The target is a thioesterase superfamily protein from Rhodobacterales.

Target sequence: MYPFIRQFKSIWSAKRQSPLSILDVHVSQHRCWPHDLDMYLEMNNGRVLTMLDLGRYGLAVRAGLIKMLARERWGLAVAGATTRYRKRIRPFAKFEMRTRCIGWDDKFLYMEQTIWLGEECAFQGLLRTCLTDRNGIVSTQRSLAAYGADPTSPPLPAWVQAWIDADAVRPWPPERPGPR

Starting minibinder sequence: GEDEFERRFDELLEEIVAEMSPENAAFVRRILRVTAAEFPDFSDEEKLDLLRASGDAALARLRGENQ

Predicted complex (target, then binder):
């Protein structure tokens, strides 16, 4: 079940903070509750991905992206992710999430999200996100123009570009594996 | 007044859920009321602004998931 109460509370907390550019870092505070745990008494890896939504929507509200999406009747979607899980997030742990857009290509806005337990990084994710209308993906040229921002992306980190390049050679759909 | 706030809150809430299934609409109505009650120190206008932002975010998610 999607944690709608958490999403709405996160948005309300974000509205108390000052406005941001989409390239700024949104910092948010969270806690691991018992219902977030898997059978190994740590936050489930899928639940971590669900918690990342809270950071992205918080940034989107503070940056005025949500208002633009409402005006245009556009959606916001995640098209892919690469993740690195480095530390357990234990019951009742408080953790800090940092969310930023690090750049874009012609279709996708790339969001880096990190989770910190004090000074230790527990998680890093890079999320491929897009804006959508009834016809599919809205190009970043169109979306940045509607948003009122410079369409020129900051330089993507080399590792991000390598991931994009690797994904570009993946066939879609994949071959359907047979039982043998 | 309380009556005016409740009327404006209800009106905005129905606008938010208009694109949702009856099941989702019933759930979202309940959750947004509970959430609004947890922030008693916001003014009525602040609560309505936050309800609007929450609804716009929910619609953006639903529109993205339908692609």

Every structure and every change in binding described here is a computed prediction, not a measurement.

## Mutant 1: E38K/F42Y

In the starting design, the first reference, binder E38 forms a salt bridge with target K9, and binder F42 rests against target W12 and R16. What does E38K/F42Y do?

Computed binding goes down, and the reference stays. No reliable complex is predicted. Lysine may repel target K9, but the two mutations cannot be judged separately.

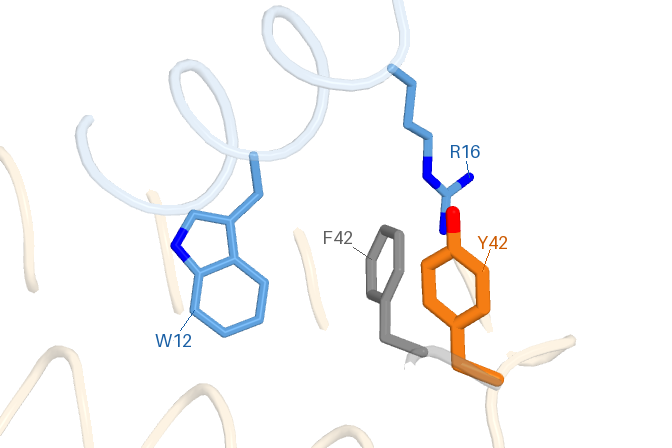
F42Y beside target W12 and R16, with the old side chain gray, the new one orange and target residues blue. Dashes in these pictures mark polar contacts in a single prediction; a bond that most other predictions lack is treated as absent in the text.

## Mutant 2: L50I/A58M

On the binder's third helix, L50 lies against target W12 and K15, while A58 grazes target F8. How does L50I/A58M compare?

Computed binding is about level, so neither mutation is kept. I50 meets target F8 and W12, and M58 reaches target F4. Target F8 gains binder F39 as a partner but loses L32 and S54, so the changes may cancel.

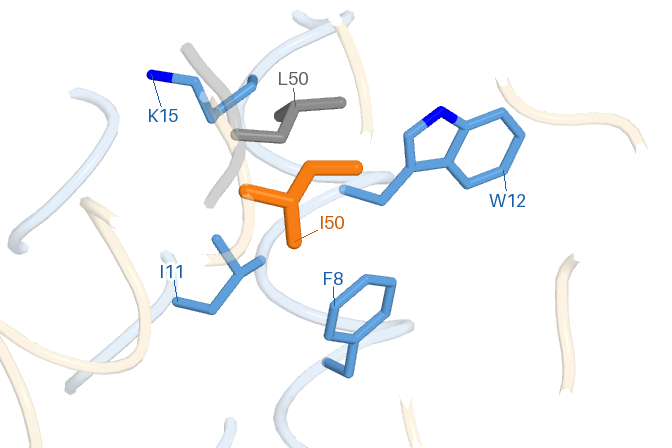
L50I among target F8, I11, W12 and K15.

## Mutant 3: D56F/R61G

Binder D56 touches target A70. Binder R61 forms a salt bridge with target D53, hydrogen-bonds to Q7 and leans on Y57. What follows from D56F/R61G?

The predicted effect is negative, and the pair is dropped. The binder's placement becomes uncertain. Glycine cannot replace arginine's interactions and may loosen the helix, though the bulky phenylalanine could also contribute.

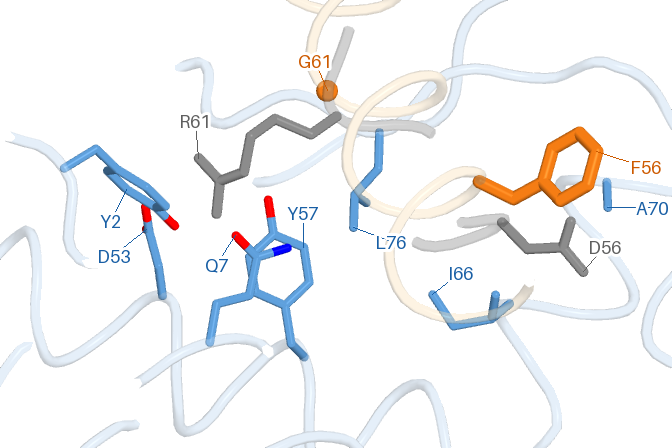
D56F/R61G with target Q7, D53, Y57 and A70.

## Mutant 4: L50H

Binder L50 offers a nonpolar surface to target W12 and K15. What happens with L50H?

Computed binding goes down, with no dependable bound structure, and leucine stays. A rigid, polar ring may fit poorly between tryptophan and the lysine side chain.

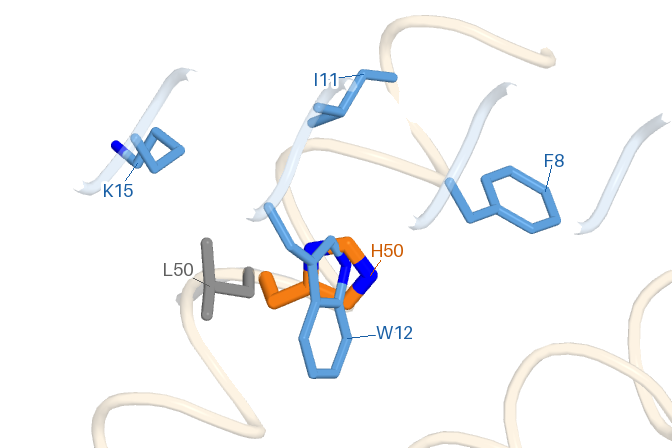
L50H near target F8, I11, W12 and K15.

## Mutant 5: Q67R

The binder's terminal Q67 touches target T132 and hydrogen-bonds to the backbone of target D133. Does Q67R matter?

The predicted effect is roughly neutral, and the reference is unchanged. Arginine gives up both contacts and only brushes target A77, suggesting that this tail contributes little.

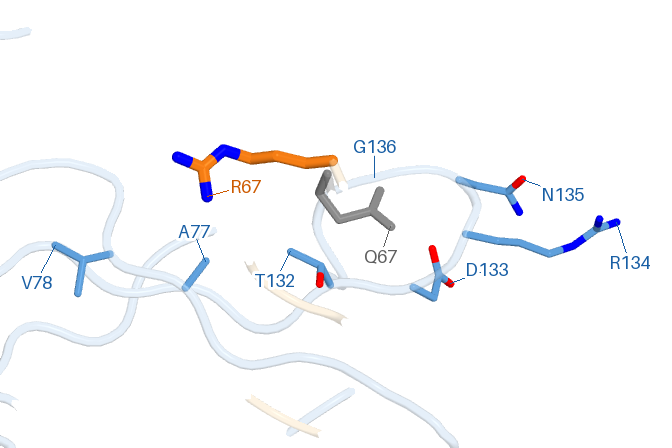
Q67R near target A77, T132 and D133.

## Mutant 6: E38R

On the binder's second helix, E38 pairs with the positive charge of target K9. How does E38R fare?

Computed binding goes down, so glutamate remains. The model cannot place this mutant reliably. Reversing the charge probably turns attraction into repulsion, which also fits the mutant containing E38K.

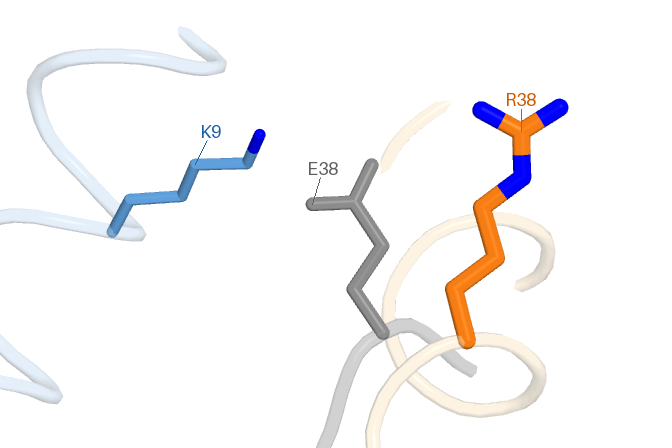
E38R next to target K9.

## Mutant 7: L51I/S54H

Binder L51 only skims target W12, whereas binder S54 hydrogen-bonds to it and sits against target F8. What is the effect of L51I/S54H?

The predicted effect is negative, and both mutations are discarded. The bound arrangement is unclear. Histidine may be too large for serine's place between two aromatic rings, but its share is not isolated.

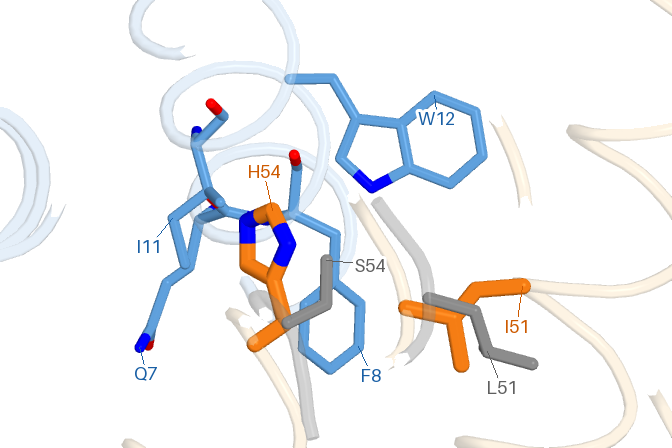
L51I/S54H with target Q7, F8, I11 and W12.

## Mutant 8: F27E/R63K

Binder F27 makes marginal contact with target F4. Binder R63 lies against target R73 and W74, bringing two positive charges close. What does F27E/R63K do?

Computed binding goes up, and this mutant becomes the reference. E27 contacts target M1 and binder V28 gains target F4, although binder D49 loses its salt bridge to target K15. K63 only grazes target R73, W74, G75 and T132. Reduced repulsion is plausible, but either mutation could be responsible.

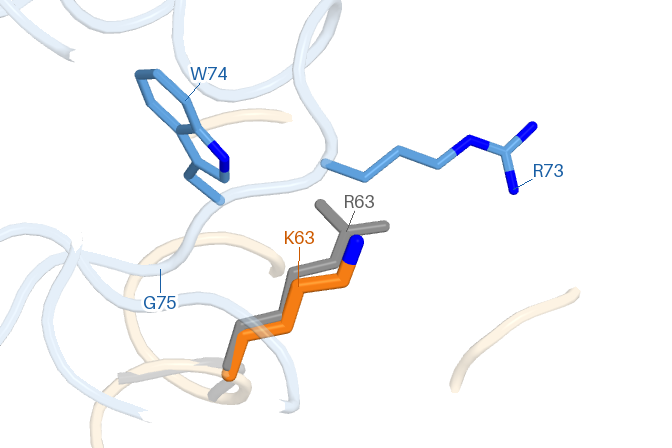
R63K beside target R73, W74 and G75.

## Mutant 9: L50Y

In this reference, binder L50 touches target I11, W12 and K15. Which way does L50Y move the prediction?

Computed binding goes down sharply, and the mutation is rejected. No trustworthy complex emerges. As with histidine, a ring probably needs more room than the target helix leaves here.

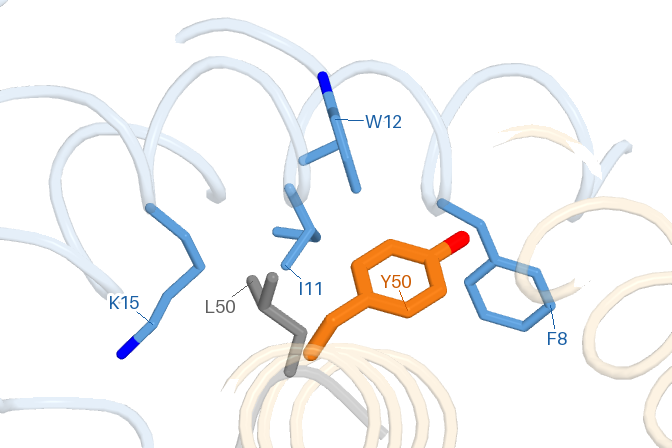
L50Y among target F8, I11, W12 and K15.

## Mutant 10: A58I

Binder A58 now nestles against target F4 and F8. What comes of A58I?

The predicted effect is strongly negative, so alanine stays. The new contacts are too uncertain to read. Methionine was tolerated alongside L50I in the earlier reference, so the trouble may be isoleucine's branching near the backbone more than its size.

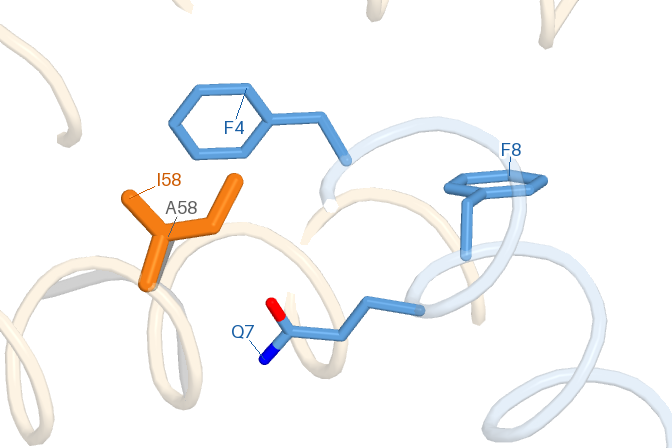
A58I facing target F4, Q7 and F8.

## Mutant 11: F39L

F39, in a binder loop, spreads across target K9, W12 and R16. How does F39L compare?

Computed binding goes far down, and phenylalanine is retained. The model finds no convincing placement. Leucine is also hydrophobic, but probably cannot replace a broad ring against tryptophan and the long basic side chains.

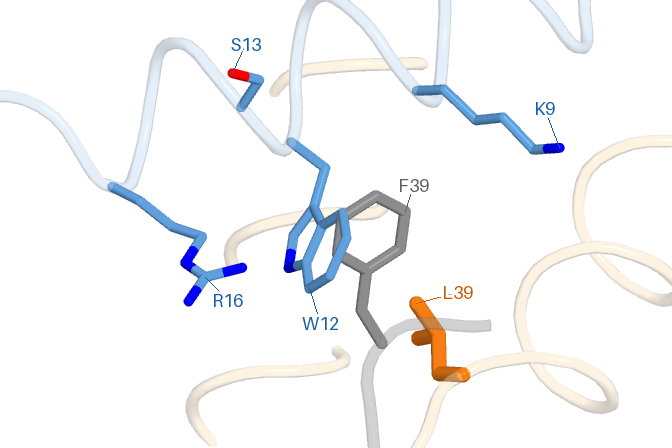
F39L with target K9, W12, S13 and R16.

## Mutant 12: A58P

Binder A58 meets target F4 and F8 from within the third helix. What does A58P bring?

The predicted effect is large and negative, leaving the reference as it is. The complex is poorly defined. Proline lacks the backbone hydrogen needed for helical hydrogen bonding and likely distorts this contact-rich helix.

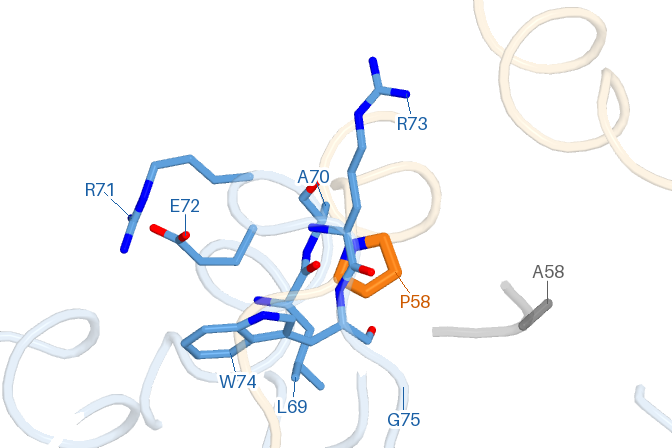
A58P shown with target residues L69 through G75.

## Mutant 13: L50A

Binder L50 still sits against target I11, W12 and K15. What happens with L50A?

Computed binding goes up, and L50A joins the reference. Alanine keeps only target W12. Binder F39 gains target S13, while binder F42 and D49 engage target K15, the latter through a salt bridge. Binder E19, F39 and A58 lose contacts with target R73, K9 and F4, respectively. A small residue may let its neighbors settle better, consistent with the setbacks from rings and the lack of gain with L50I/A58M.

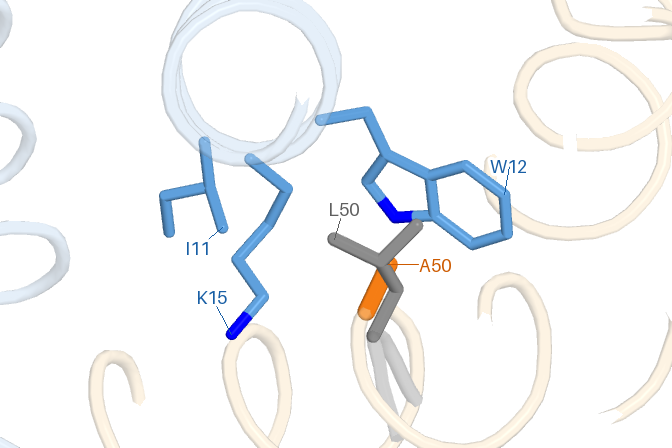
L50A beside target I11, W12 and K15.

## Mutant 14: L32A

From the second helix, binder L32 presses on target F8. How does L32A fare?

The predicted effect is strongly positive, making this the new reference. Alanine scarcely reaches F8, but binder N24 and E38 now lie against target F4 and K9, respectively, and binder E19 recovers its salt bridge with target R73. Leucine may have kept the surrounding surfaces from fitting together.

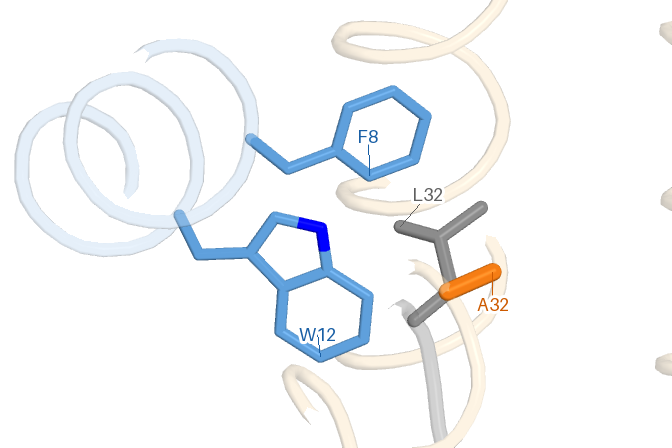
L32A near target F8 and W12.

## Mutant 15: A36Y

Binder A36, on the same helix, touches target W12. What is the effect of A36Y?

Computed binding goes down, and the mutation is left out. Tyrosine still contacts W12, while distant binder Q67 loses its hydrogen bond to target D133. These contacts do not explain the result well, since Q67R lost that bond with little effect.

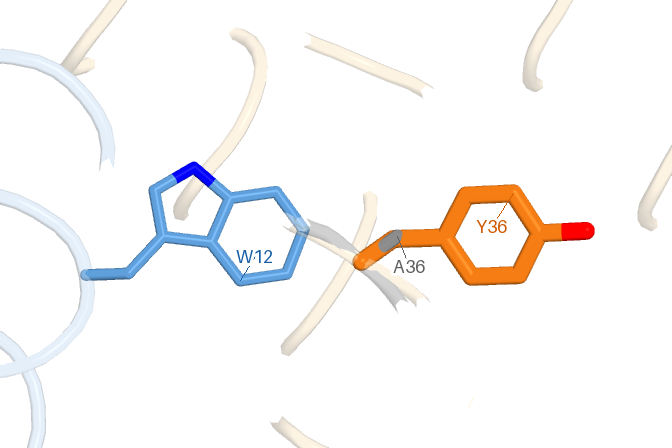
A36Y next to target W12.

## Mutant 16: I31A

Binder I31 lies on a hydrophobic patch formed by target F4, I5 and F8. What does I31A do?

Computed binding goes up, and the mutation is kept. Alanine retains these partners, while binder R30 gains target I5 and binder A32 settles against target F8. Less bulk probably lets the helix fit more snugly.

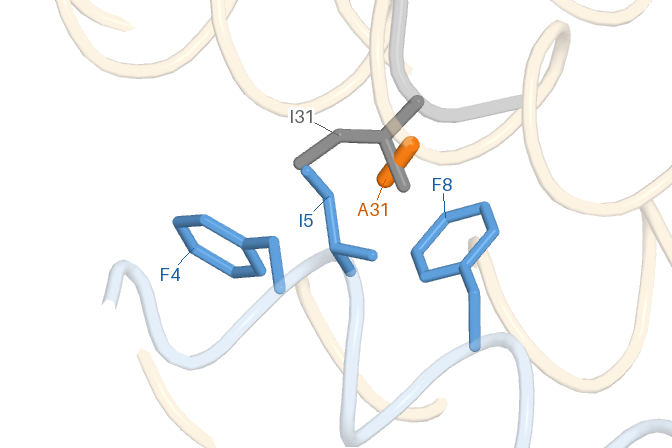
I31A against target F4, I5 and F8.

## What the target favors

The best design overall is mutant 16, which carries F27E/I31A/L32A/L50A/R63K. Its computed binding is far above that of the start, and its interface is predicted with confidence.

Final sequence: GEDEFERRFDELLEEIVAEMSPENAAEVRRAARVTAAEFPDFSDEEKLDALRASGDAALARLKGENQ

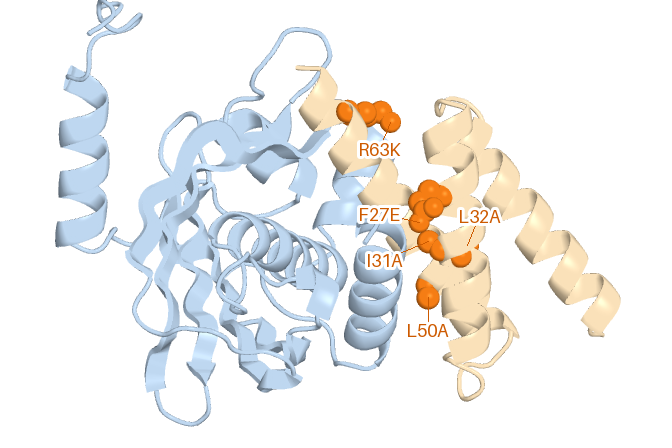
The final complex, with the target pale blue, the binder pale orange and side chains that differ from the start as orange spheres.

The predictions favor small side chains facing the target's F4, F8 and W12. Alanine does best among the residues tried at binder positions 31, 32, 36 and 50, with S54 and A58 completing that surface. Bulk still has a place in the binder's loop, where aromatic F39 is strongly preferred to leucine and joins F42 around target W12 and R16.

Around this core, the favored design pairs opposite charges: binder E38, D41, D49 and R61 meet target K9, R16, K15 and D53, respectively, although only E38 was tested alone. Binder A57 and A60 fit against target Y57, I66 and L69, and A60 adds a backbone hydrogen bond to target L76. Binder E27 and K63 are supported only as a pair.

On the binder, the predictions argue against rings at 36 or 50, a positive charge at 38, isoleucine or proline at 58, and the combinations L51I/S54H and D56F/R61G.